# Mutating a minibinder against a uracil-DNA glycosylase-like protein

The target is a uracil-DNA glycosylase-like domain-containing protein from Sphingomonadaceae.

Target sequence: MKRLNIAHSEWPEQQGGLMICGYEWGGDGAANAGSSVNDTISCTFVNKELRYGPEALDWPYDKRIRKWFRLWGWPLDHENPGPFERSIIQTNWCDTQNPRMNGDYTLLWQPEQAANFMGHVTHFRPRMILFMGSKLIDALQAPETLEKFEGIVGKCVSPLRTVQRPFDGIRFKVGYQSFERCEVACFPHPSASRGLSDSYIDLFSTEIRSRLNSYAARFSAPLSAGT

Starting binder: MMEELENEFNDLIQDISEYLYFYPAASPAAAELFDKAMAKAKTLSDRFPGEFEFSDENADVLLEFAKLLGPEAEQRAKEYKEKVKARKAAHQ

All structures and effects described here are computed, and none has been confirmed by experiment.

## What does Phe22Leu do?

Predicted affinity falls sharply. Phe22, on the binder's first helix, rests against the target's Tyr23, Met101, Tyr105 and Ala192. With leucine the binder has no reliable placement, which suggests that a smaller, branched side chain cannot fill this largely hydrophobic patch.

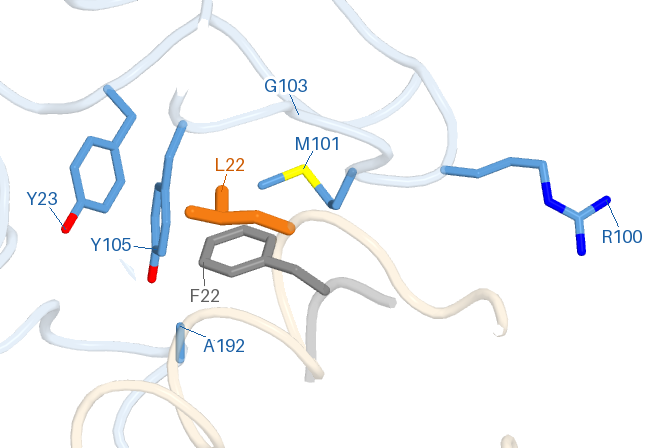
Phe22Leu near target Tyr23, Met101, Tyr105 and Ala192, with the old side chain gray, the new one orange and target residues blue. These views use one predicted model apiece and draw its polar contacts as dashes; the description keeps to bonds found in a majority of the models.

## How does Gln14Arg fare?

It is predicted to be very harmful. Gln14, also on helix 1, lies against target Phe172 and hydrogen-bonds to Ser134 and the Lys173 backbone. The arginine design cannot be placed with confidence; a long, charged group may not fit where the neutral amide does.

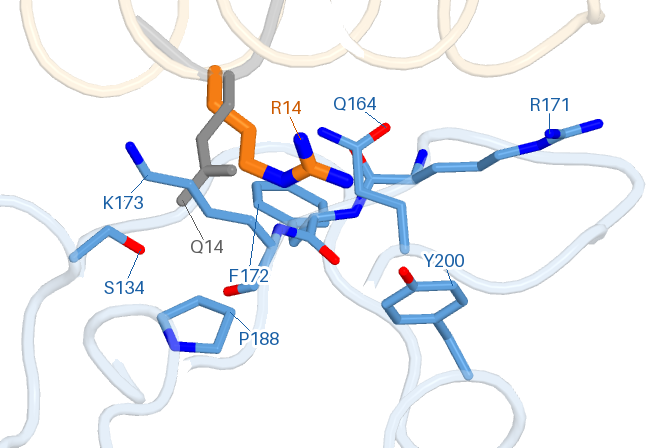
Gln14Arg laid onto the earlier pose, near target Ser134, Phe172 and Lys173.

## What happens with Phe22Tyr?

Predicted affinity decreases. Tyrosine still touches target Met101 and Ala192, and adds packing and a backbone hydrogen bond with Arg100, but leaves Tyr23 and Tyr105. The hydroxyl may keep the ring from settling against those aromatic neighbors.

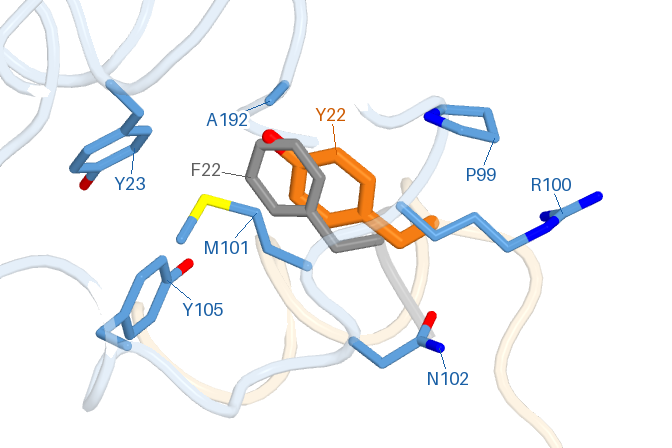
Phe22Tyr among target Tyr23, Arg100, Met101, Tyr105 and Ala192.

## What is the effect of Val61Tyr?

The mutation is predicted to be harmful. Val61, on helix 3, sits against target Ile170 and Arg194. Tyrosine keeps that packing and hydrogen-bonds to the backbone of Arg194 and Gly195, while binder Tyr21 loses its backbone bond to target Arg100. The bulky ring may displace the binder, though the contacts give no clear cause.

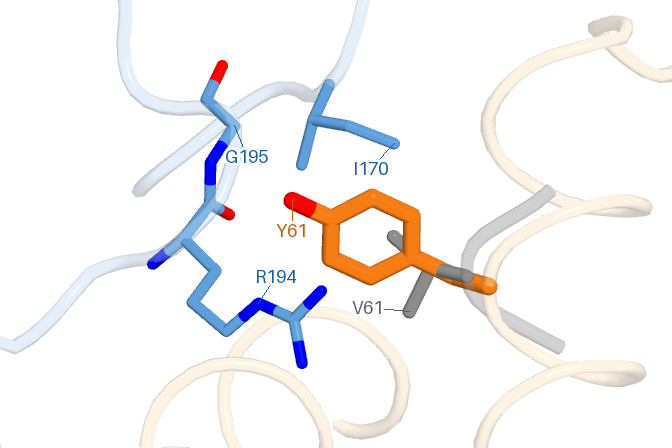
Val61Tyr beside target Ile170, Arg194 and Gly195.

## Where does Ser17Tyr lead?

Predicted affinity falls steeply. Ser17, on helix 1, nestles against target Phe172 and Arg194 and hydrogen-bonds to the latter's backbone. Tyrosine gives up that bond and reaches Ile170 and Gly195, while binder Glu57 loses touch with target Gly169, and Val61 with Ile170. The ring probably crowds helix 3 away from this loop.

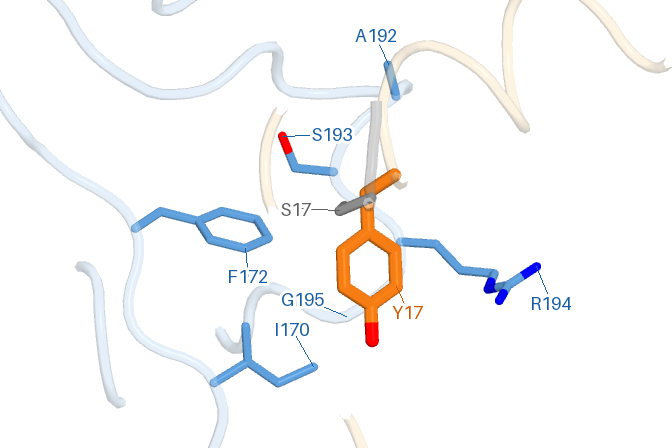
Ser17Tyr near target Ile170, Phe172, Arg194 and Gly195.

## What comes of Ser55Leu?

Predicted affinity decreases greatly. Ser55, in a binder loop, only grazes target Gly169, yet leucine leaves the design without a dependable pose. So light a contact explains little, although a hydrophobic side chain may suit this loop poorly.

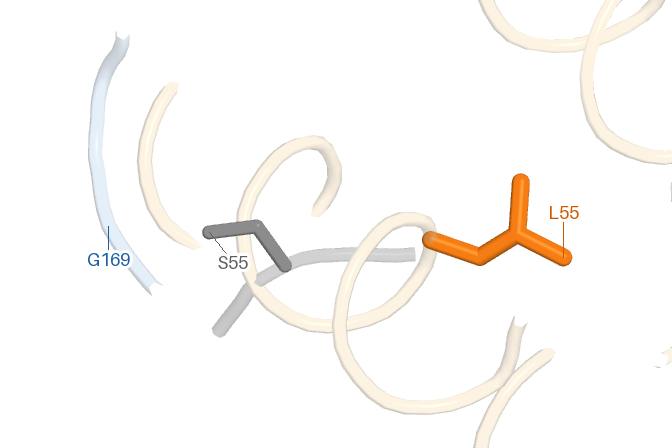
Ser55Leu laid onto the earlier pose, beside target Gly169.

## How does Glu57Lys compare?

It is predicted to be harmless, with no gain either. Glu57, on helix 3, lies near the like-charged target Asp168. Lysine removes that pairing and still rests on Gly169 and Ile170, so the repulsion apparently costs little.

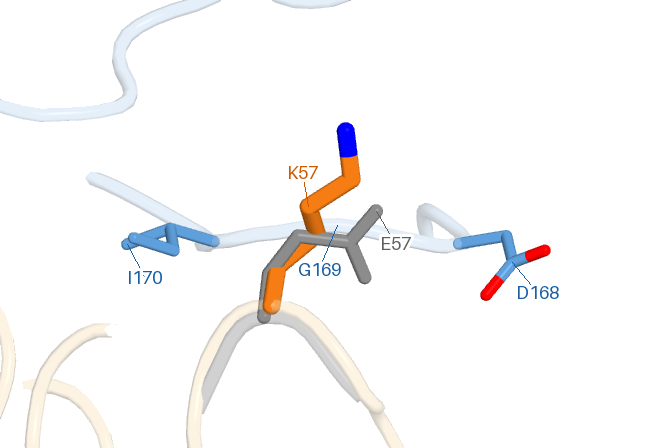
Glu57Lys near target Asp168, Gly169 and Ile170.

## What does Gln14Leu+Tyr21Phe do?

Predicted affinity drops a long way, and no trustworthy pose emerges. Leucine cannot make Gln14's hydrogen bonds. Tyr21, on helix 1, packs against target Ser191 and Ala192 and bonds through the backbone to Arg100; phenylalanine removes only its hydroxyl. This design alone cannot divide the blame.

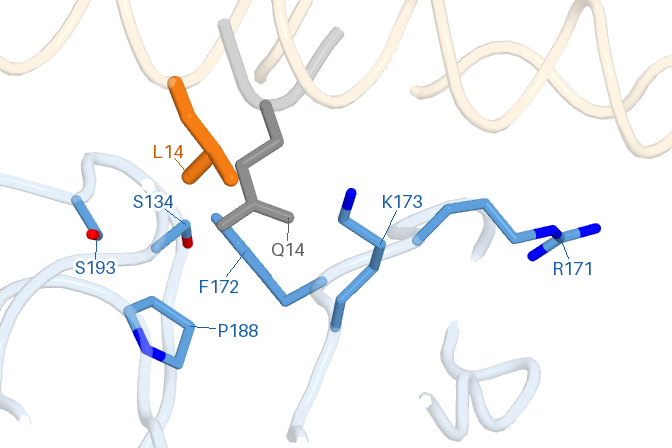
Gln14Leu near target Ser134, Phe172 and Lys173.

## What about Phe22Met?

Predicted affinity falls. Methionine holds on to target Met101 and Tyr105 and reaches Gly103, but lets go of Tyr23 and Ala192. Binder Tyr21 also leaves target Ser191, and new contacts elsewhere do not compensate. A flexible chain seems to cover the patch less well than a phenyl ring.

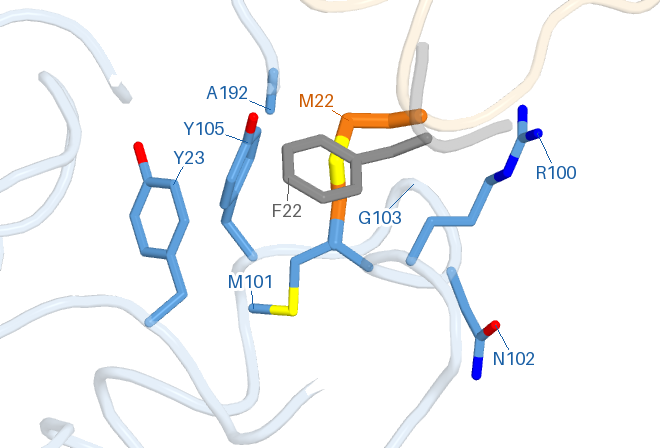
Phe22Met among target Tyr23, Met101, Gly103, Tyr105 and Ala192.

## How does Asn10Ala+Glu18Met turn out?

Predicted affinity holds about level. On helix 1, alanine keeps Asn10's contact with target Arg171 but loses its hydrogen bond to Gln164. Methionine trades Glu18's bonds to target Tyr23 and Tyr105 for packing on those rings, His189 and Ala192.

The pose shifts: binder Glu3, Glu6 and Asn7 gain contacts with Arg171, while Gln14 loses its hydrogen bonds. Gains and losses may cancel, and the two mutations cannot be judged separately.

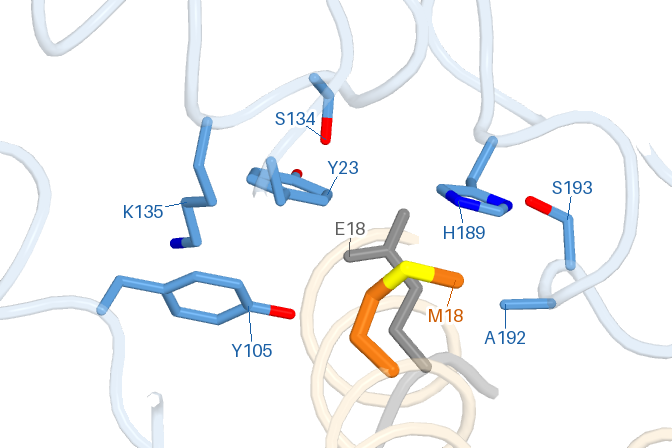
Glu18Met near target Tyr23, Tyr105, His189 and Ala192.

## What does Gln14Leu do alone?

It is predicted to be severely harmful, again leaving no credible pose. This mutation is therefore enough to account for the earlier pair's decline. Taken with the arginine result, it suggests that the site beside target Phe172 favors a neutral, polar side chain.

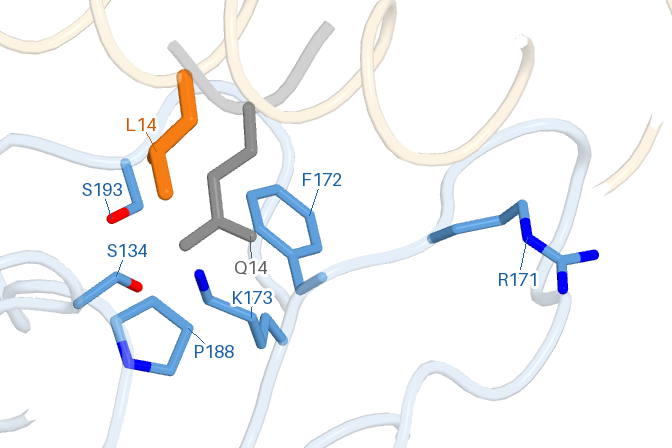
Gln14Leu beside target Ser134, Phe172, Lys173 and Ser193.

## What follows from Ser55Asn+Val61Glu?

Predicted affinity is essentially unchanged, so the starting design remains the baseline. Asn55 turns a glancing contact into a hydrogen bond with the target's Gly169 backbone. Glu61 keeps valine's packing and forms a salt bridge with target Arg194, but binder Glu64 loses its own. One acid may simply replace the other.

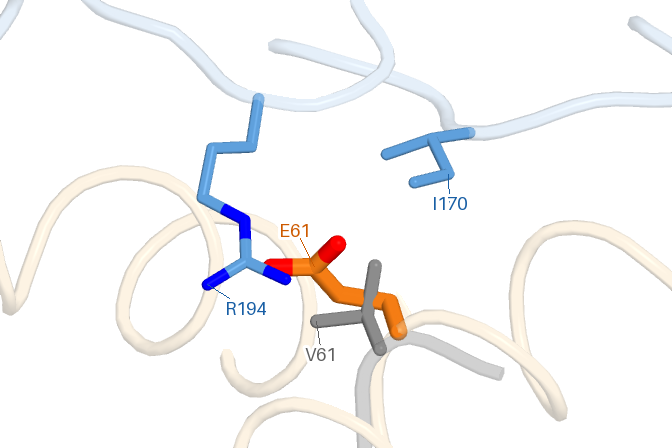
Val61Glu beside target Ile170 and Arg194.

## What is the effect of Ala29Gly?

Predicted affinity increases, and this design becomes the baseline. Position 29, on helix 2, has no lasting target contact as either residue. Elsewhere, binder Glu6 and Asn7 gain contacts with target Arg171, Asn10 loses its bond to Gln164, and Gln14 switches its hydrogen bonding from Ser134 and Lys173 to Ser193. Glycine may let the helices settle differently, but no direct contact explains the gain.

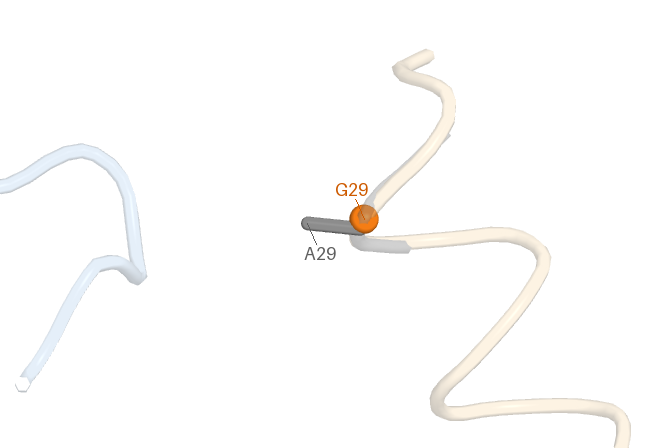
Ala29Gly, with the old binder laid onto the new pose and no target residue close enough to draw.

## How does Glu6Gln+Gly50Val fare on this baseline?

The pair is predicted to be helpful, and both mutations join Ala29Gly in the baseline. Gln6, on helix 1, still leans on target Arg171 but gives up glutamate's salt bridge. Loop position 50 makes no steady target contact before or after.

Binder Asn10 and Asn58 now hydrogen-bond to the target's Gly169 backbone, and Glu57 packs against Ile170. A closer fit to that loop may explain the gain, though neither mutation can be credited alone.

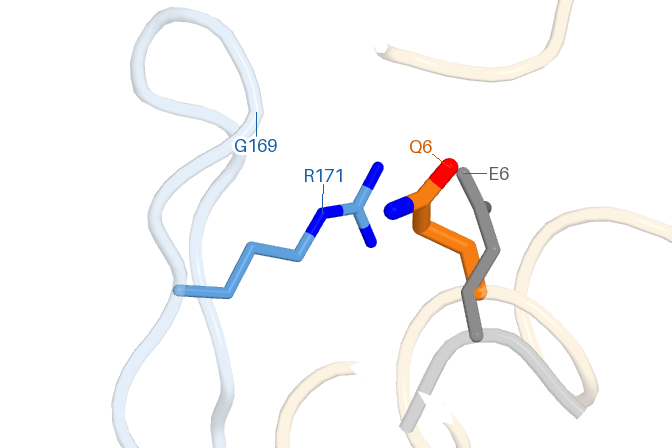
Glu6Gln near target Gly169 and Arg171.

## What happens with Glu64Arg?

Predicted affinity falls heavily. Glu64, on helix 3, forms a salt bridge with target Arg194. Arginine still touches that residue but sets one positive charge beside another, and binder Gln14 loses its hold on target Ser193. Turning attraction into repulsion is the likely cause.

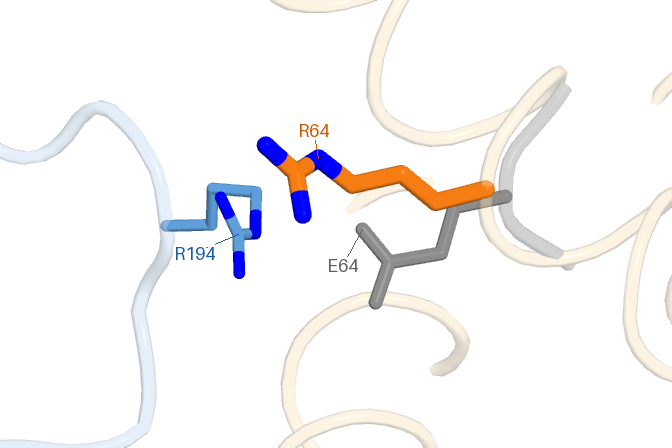
Glu64Arg beside target Arg194.

## What does Tyr21His do?

It is predicted to be harmless but brings no advantage, so the baseline stands. Histidine keeps tyrosine's packing on target Ser191 and Ala192 and adds a hydrogen bond to the Ser191 backbone, while binder Glu18 stops packing on target Tyr105. Either ring appears to serve here.

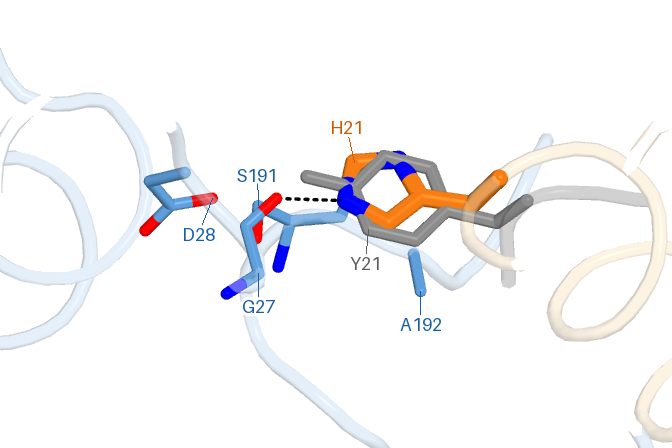
Tyr21His near target Ser191 and Ala192.

## How does Ser17Tyr fare on the current baseline?

Predicted affinity again decreases sharply. Serine now touches only target Arg194, and tyrosine adds Phe172. However, binder Gln14 stops packing on target Ser193, and Glu53 loses its packing and hydrogen bond with Gly169. As before, the large ring seems to disturb its neighbors' contacts.

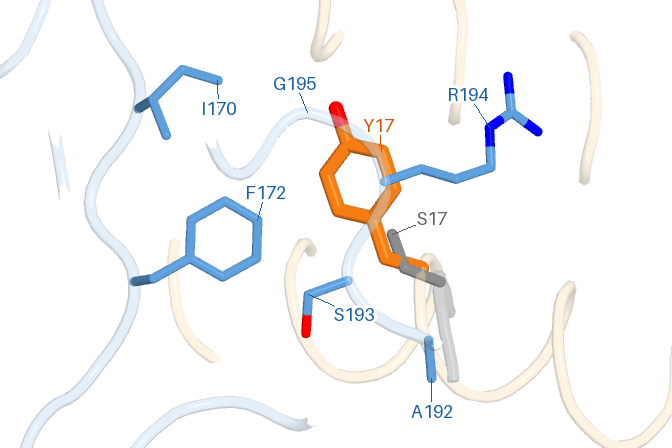
Ser17Tyr near target Phe172, Ser193 and Arg194.

## Which design is best, and what does the target want?

The best design carries Glu6Gln+Ala29Gly+Gly50Val. Its interface is confidently modelled, and its predicted affinity is far above that of the start.

Final binder: MMEELQNEFNDLIQDISEYLYFYPAASPGAAELFDKAMAKAKTLSDRFPVEFEFSDENADVLLEFAKLLGPEAEQRAKEYKEKVKARKAAHQ

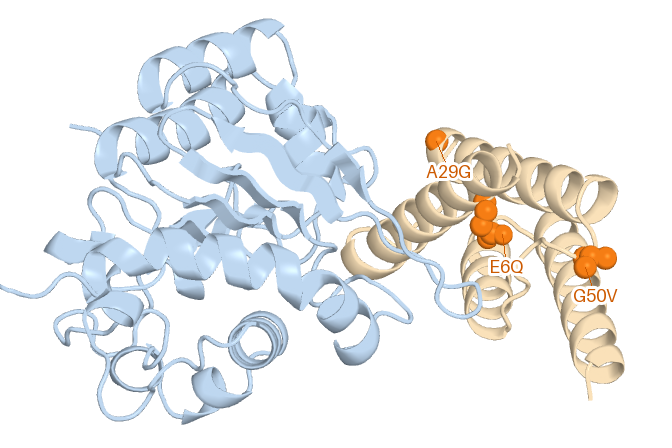
The final complex, with the target pale blue, the binder pale orange and the side chains that differ from the start as orange spheres.

The predictions favor a binder whose first helix lies across the target's loops. They favor phenylalanine at position 22, against target Tyr23, Met101 and Ala192; neutral, polar glutamine at 14, beside Phe172 and Ser193; and a small residue such as serine at 17. On helix 3 they favor an acid facing target Arg194, as Glu64 does. The best design also hydrogen-bonds to the target's Gly169 backbone through Asn10, Glu53 and Asn58, and pairs Glu3 and Glu53 with Arg171 and Asp15 with Lys135, although these contacts are not tested individually.

Binder positions 21 and 57 tolerate histidine and lysine respectively, and changes at 10 and 18, or at 55 and 61, are tolerated as pairs. The predictions argue against tyrosine at 17 or 61, leucine at 55, arginine at 64, and every replacement tried at 14 and 22. Both improving designs include a mutation with no steady target contact, so positions outside the interface also deserve attention.